Client: The target is a TIGR00730 family Rossmann fold protein from Eubacterium sp.: MAFACVFCSASKSIDKGYIYEAEKVGEILSEYGYDLVYGGDKVGLMGAISQSMKKNNSKIVGVCVKDMYYEEKYNENCDEIVICDGLSERKQCMKKMADLFLVLPGGIGTLDELIEVISEKKLGYMKQTIIIYDSKGIYDEFFFGIENLIKEKFIKSDIRTLWYRVSDLKSLINMLDREKMKQV

The starting binder is a nanobody, numbered sequentially: QVQLQESGGGLVQAGGSLRLSCAASGGIFSRNAMGWFRQAPGKEREFVAASGRIVGITYYADSVRGRFTISRDNAKNTVYLEMNSLKPEDTAVYYCAALKHLIYGSTDPDEVDFWGQGTQVTVSS

Predicted starting complex, target first:
Amino acid sequence: MAFACVFCSASKSIDKGYIYEAEKVGEILSEYGYDLVYGGDKVGLMGAISQSMKKNNSKIVGVCVKDMYYEEKYNENCDEIVICDGLSERKQCMKKMADLFLVLPGGIGTLDELIEVISEKKLGYMKQTIIIYDSKGIYDEFFFGIENLIKEKFIKSDIRTLWYRVSDLKSLINMLDREKMKQV
Amino acid sequence: QVQLQESGGGLVQAGGSLRLSCAASGGIFSRNAMGWFRQAPGKEREFVAASGRIVGITYYADSVRGRFTISRDNAKNTVYLEMNSLKPEDTAVYYCAALKHLIYGSTDPDEVDFWGQGTQVTVSS
């Protein structure tokens, strides 16, 4: 059993195209035998991918903070819900379970999670593959900022080897095929 | 129907060890996280430890962390509490619990789906 840890938005107001892509990403992850660990929300991209993977017989583990739980904002359809004291522990719990990281579109919380796993991988604290699915280029300006930091020598250029950006489902499938070959 | 049966309680000297067992029936193990609570005389029931159903994550109350270990045996539908370095303050009735969710730190007793009948642990000085 392998877990894909997915970082993504729970925003309700996003374009339906992002929702559709999250649903398709979920189908593909389930076809590759992944179970899901994610932020535990029932709306936005979190809702889309968790419902898609559940429908395709993956086990769904939600990791949320106490405020989210007591405000009843968590996804009750998860197979298990882990409730953490705060955001730091939530990220630790999610990372502990992950065999693969997959980043979908999201806001500041998604970027926080992405930067944390990149930083830990840079320092050698983890080895999991980090895949960023971004068909619409929503992260282009963020990565341009990283390139500026490399240009100014605050970051070494080998940091680019720590993640894989893919812009379509075919490229995602190719990355998952490569990941599956490592497990043989 | 659905039952939780504790065993392993008893009298022990301070510094000693005990292992509590809780056998679950009625499909509890396949649906629930499992945990332990305790209640000392004149006090409210308090959280001790919990273990997740799907994930190997465990939580402990601060007062027992490092001394107690929770574990699951899915083949036997049994959860264990290994209690080491016991103190007189650990004296209580210990209850097995089937939890709705795995909650960090302290789980509210109202979040428990099913309770066991309890087993007495007495730690003498």

Consultant: Every structure and binding outcome here comes from computation rather than experiment.

Client: Characterise the effect on binding of changing the nanobody's Val55 to Trp and His101 to Gln.

Consultant: Very unfavourable: predicted binding suffers greatly. In the starting design, our template, Val55 in CDR2 rests against the target's Val61 and Met97, and His101 in CDR3 against its Tyr69, Ile81 and Ile83. The variant has no reliable modelled placement, and neither change can be blamed individually.

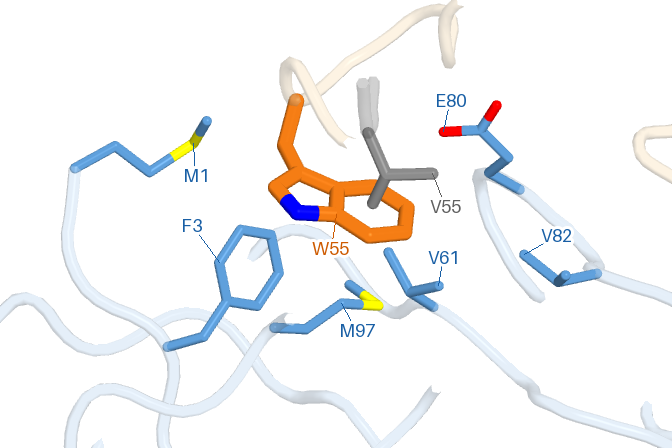
Val55 to Trp, with the old side chain gray, the new one orange, and target residues including Val61 and Met97 blue. Only one of the repeated predictions is pictured each time, with dashes for its possible hydrogen bonds; a bond that most other predictions lack is treated as absent in the text.

Client: Does the binder attach better after Arg53 to Ile in CDR2?

Consultant: No, it is predicted to attach about as before. Ile loses Arg's hydrogen bond to the target's Asp79 backbone, but keeps its own backbone bond to the target's Glu80 and adds packing there, which may compensate.

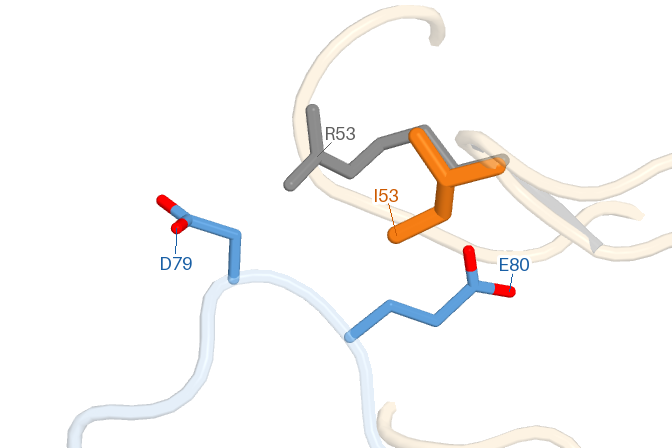
Arg53 to Ile, beside target Asp79 and Glu80.

Client: What verdict would you give Tyr104 to Phe in CDR3?

Consultant: Neutral; predicted binding is flat. Contacts with the target's Lys66, Cys84 and Asp85 go, while the backbone bond to its Ile83 and packing on its Glu89 remain. The hydroxyl seems dispensable in this template.

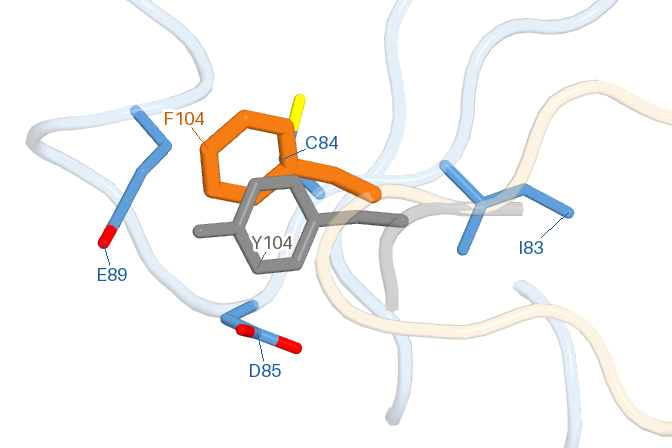
Tyr104 to Phe, with target Ile83, Cys84, Asp85 and Glu89.

Client: Describe how the His101 to Ile variant binds compared with the template.

Consultant: It is predicted to bind more weakly. His lies against the target's Tyr69, Ile81 and Ile83, which might seem to welcome a hydrophobic side chain. The variant cannot be placed with confidence, though, so contacts offer no explanation.

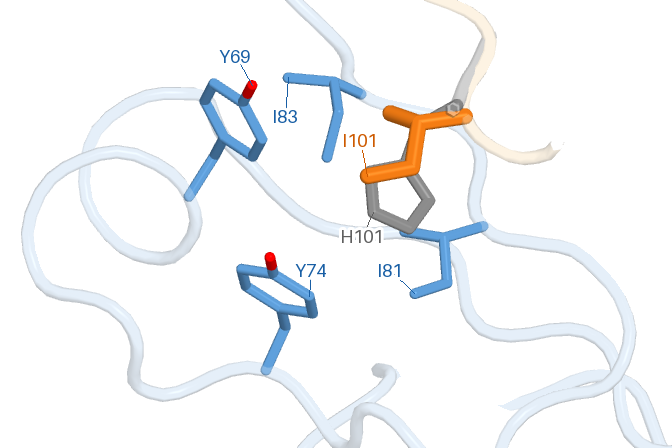
His101 to Ile, near target Tyr69, Ile81 and Ile83.

Client: Is Leu102 to Trp in CDR3 likely to harm binding?

Consultant: Yes, it is predicted to be harmful. Leu packs against the target's Val82 while its backbone pairs with Ile81 and Ile83 on the same strand. Trp may be too bulky for that close approach, although its modelled position is too uncertain to tell.

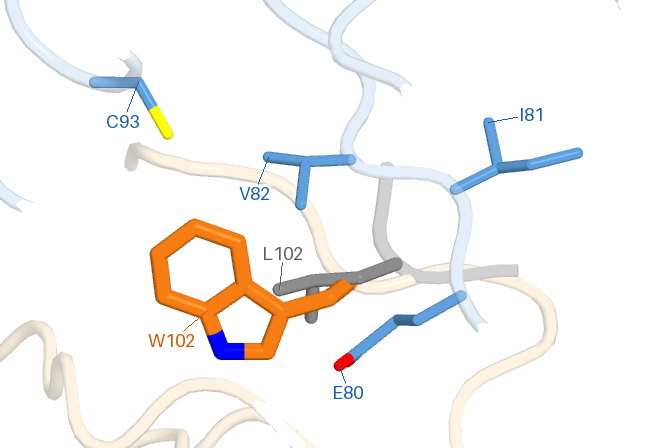
Leu102 to Trp, near target Ile81, Val82 and Cys93.

Client: What effect does Ile57 to Leu in CDR2 have?

Consultant: A favourable one: predicted binding improves. Ile touches Cys93 and Met97 on a target helix; Leu keeps both and also reaches the target's Val82 and Lys96. Branching farther from the backbone probably fits this largely hydrophobic patch better. This variant becomes the template.

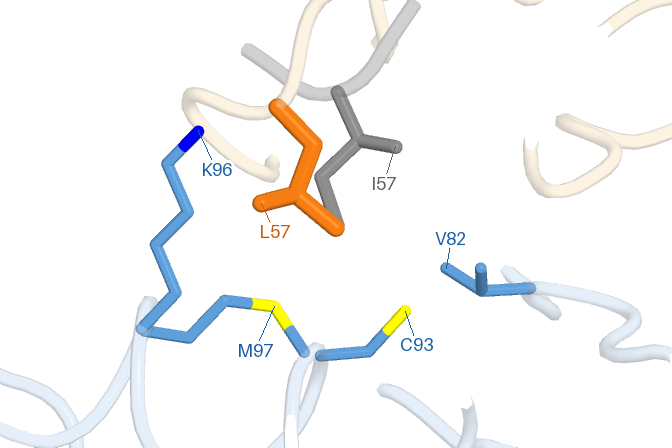
Ile57 to Leu, among target Val82, Cys93, Lys96 and Met97.

Client: After Arg53 to Lys, does the binder attach better?

Consultant: No, it is predicted to attach less well. Lys retains the positive charge and the hydrogen bonds to the target's Asp79 and Glu80, and even packs on the latter. The contacts leave the decline unexplained.

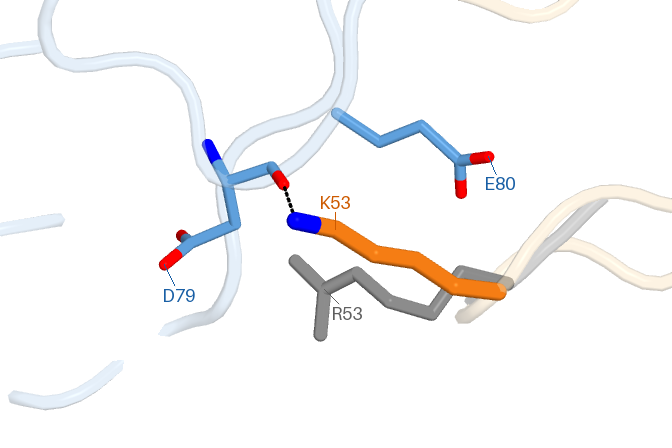
Arg53 to Lys, beside target Asp79 and Glu80.

Client: Your verdict on Ile103 to Phe in CDR3?

Consultant: Very favourable; predicted binding rises sharply. Ile touches only the target's Ile83, whereas Phe also meets its Lys66, plausibly laying the ring along the lysine's hydrocarbon stem. Binder Glu111 also regains a hydrogen bond to target Tyr69. Phe103 joins the template.

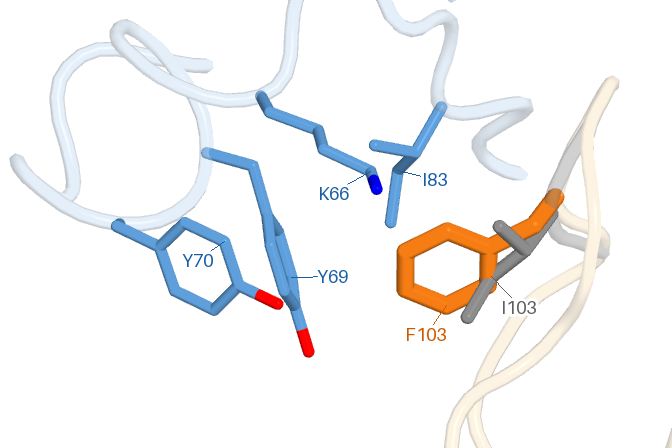
Ile103 to Phe, with target Lys66, Tyr69, Tyr70 and Ile83.

Client: How does the Tyr104 to Gly variant compare?

Consultant: Its predicted binding is weaker. In this template, Tyr packs against the target's Cys84, Gln92 and Cys93 and hydrogen-bonds to its Lys96. Gly keeps only the backbone bond to target Ile83. Losing the ring's packing and loosening the loop could both contribute.

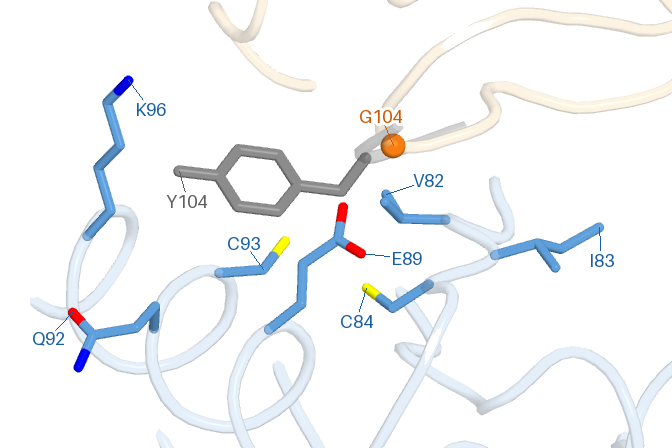
Tyr104 to Gly, with target Ile83, Cys84, Gln92, Cys93 and Lys96.

Client: Are Ala33 to Pro in CDR1 and Gly105 to Ser in CDR3 likely to be harmful together?

Consultant: No, they are predicted to be beneficial. Pro, like Ala, only grazes the target's Glu80. Ser brushes its Lys66 and Asp85, where Gly makes no lasting contact. Such light contacts explain little; both changes may steady their loops, but neither can be credited alone. The template takes both.

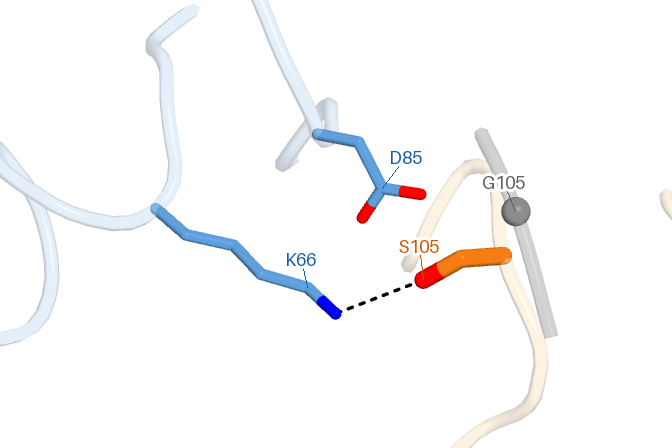
Gly105 to Ser, near target Lys66 and Asp85.

Client: Characterise the effect of returning Phe103 to Ile.

Consultant: Strongly unfavourable: predicted binding drops steeply. Ile still touches the target's Ile83 but no longer its Lys66, and binder Glu111 loses its bond to target Tyr69. This mirrors the earlier gain, supporting the value of a ring here.

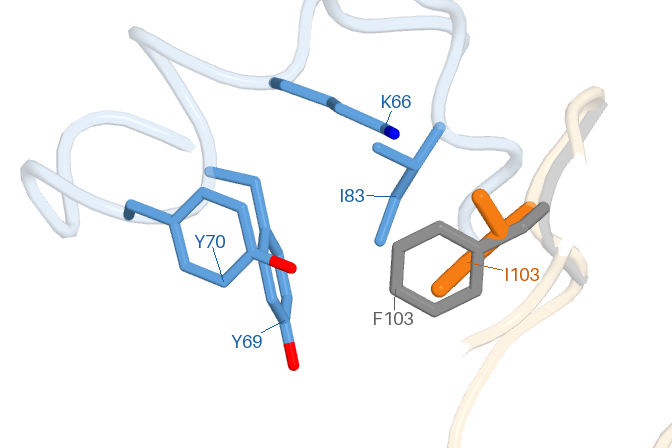
Phe103 to Ile, with target Lys66, Tyr69, Tyr70 and Ile83.

Client: Does the binder attach better with Gly52 to Ile in CDR2 and Tyr104 to Ser?

Consultant: No, far less well, by prediction. Ile presses on the target's Glu80, which Gly scarcely reaches, and binder Val55 loses its backbone bond to that residue. Ser gains a hydrogen bond to target Glu89 but gives up Tyr's contacts with target Cys93 and Lys96. Crowding, loss of the ring, or both could be responsible.

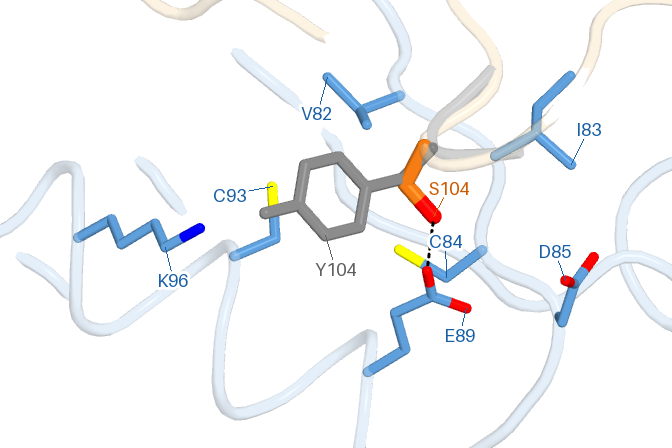
Tyr104 to Ser, with target Cys84, Glu89, Cys93 and Lys96.

Client: What is the verdict on Arg53 to Gly?

Consultant: Unfavourable; predicted binding goes down. The backbone bond to the target's Glu80 survives, while the bond to its Asp79 goes. Ile lost that same bond without penalty, so Gly's flexibility or lack of packing is a likelier cause.

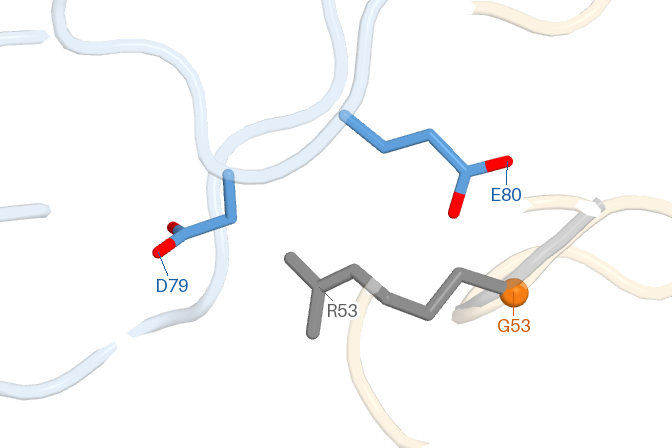
Arg53 to Gly, beside target Asp79 and Glu80.

Client: How does His101 to Ile compare on the present template?

Consultant: It is predicted to bind about as the template does, so His stays. Ile keeps the packing on the target's Tyr69 and Ile83 and adds its Ile81. The same change hurt earlier; perhaps the intervening changes anchor the loop well enough to tolerate it.

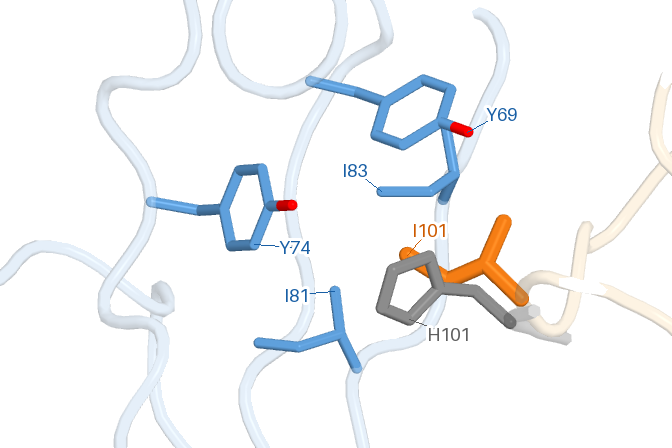
His101 to Ile, near target Tyr69, Tyr74, Ile81 and Ile83.

Client: Is Phe103 to Trp likely to be harmful?

Consultant: No, it is expected to help binding. Trp keeps Phe's contacts with the target's Lys66 and Ile83 and extends to its Tyr69 and Tyr70. The double ring probably covers this aromatic patch more fully. Trp103 enters the template.

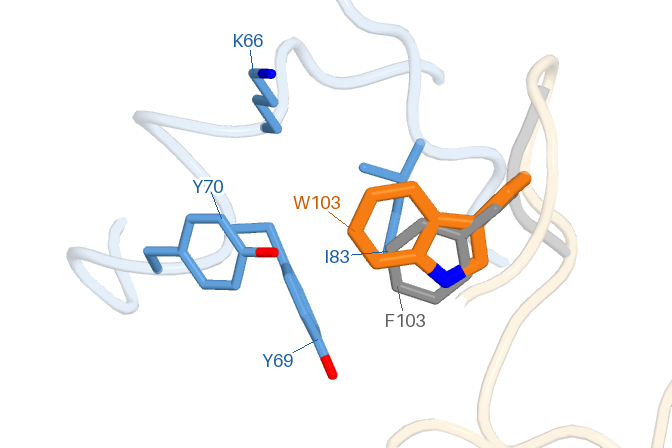
Phe103 to Trp, among target Lys66, Tyr69, Tyr70 and Ile83.

Client: What is the effect of Ile54 to Arg in CDR2 together with Ser105 to Arg?

Consultant: Unfavourable: predicted binding suffers. Arg54 forms a salt bridge with the target's Asp79 but loses Ile's packing on its Lys59 and Glu80. Arg105 trades Ser's hydrogen bond to target Asp85 for a salt bridge with target Glu89. Binder Leu57 also shifts its contacts. Exposed charge pairs may not repay the disturbed fit, though the two changes cannot be separated.

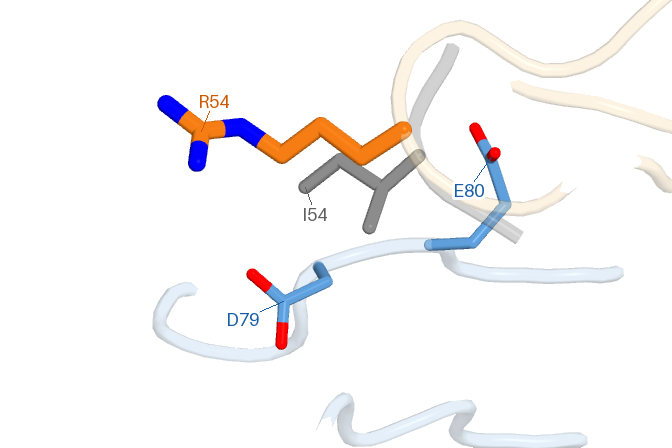
Ile54 to Arg beside target Asp79 and Glu80, with the old binder laid onto the new pose.

Client: Does the binder attach better after Trp103 to Tyr?

Consultant: No, it is predicted to attach less well. Of Trp's target partners, Tyr keeps Ile83 but loses Lys66, Tyr69 and Tyr70, and binder Glu111 no longer bonds to target Tyr69. Since Phe does reach that lysine, the hydroxyl may push the ring into a poorer position.

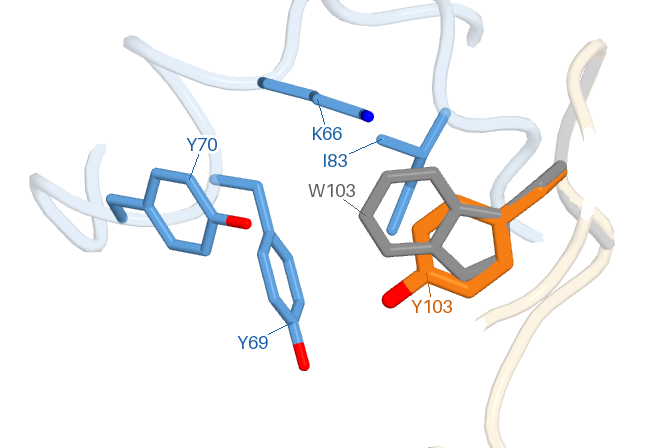
Trp103 to Tyr, with target Lys66, Tyr69, Tyr70 and Ile83.

Client: Which design is best overall?

Consultant: The one carrying Ala33 to Pro, Ile57 to Leu, Ile103 to Trp and Gly105 to Ser. It has a confidently modelled interface and is predicted to bind far better than the start: QVQLQESGGGLVQAGGSLRLSCAASGGIFSRNPMGWFRQAPGKEREFVAASGRIVGLTYYADSVRGRFTISRDNAKNTVYLEMNSLKPEDTAVYYCAALKHLWYSSTDPDEVDFWGQGTQVTVSS

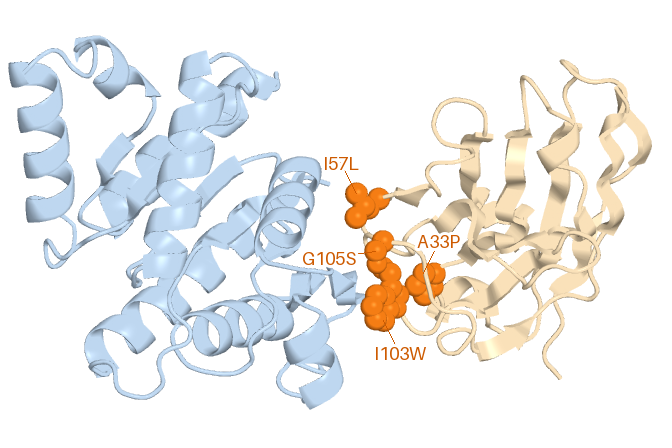
The final complex, target pale blue and binder pale orange, with side chains that differ from the start as orange spheres.

Client: What does this target want from a binder?

Consultant: The predictions favour backbone pairing along the target strand from Glu80 to Ile83, through binder positions 53 to 55, 102 and 104, with well-fitted side chains around it. At binder position 103 they favour Trp, then Phe, against the target's Lys66, Tyr69, Tyr70 and Ile83. Leu suits 57, against the target's Val82 and Lys96, and 104 does best with a ring, Tyr or apparently Phe. Pro33 and Ser105 help as a pair. Position 53 accepts Arg or Ile, while His is the safer choice at 101.

They disfavour Ile or Tyr at 103, Trp at 102, Gly at 104, and Lys or Gly at 53. Trp55 with Gln101, Ile52 with Ser104, and Arg54 with Arg105 also fare poorly, though only as pairs, and the last shows that added salt bridges need not improve predicted binding.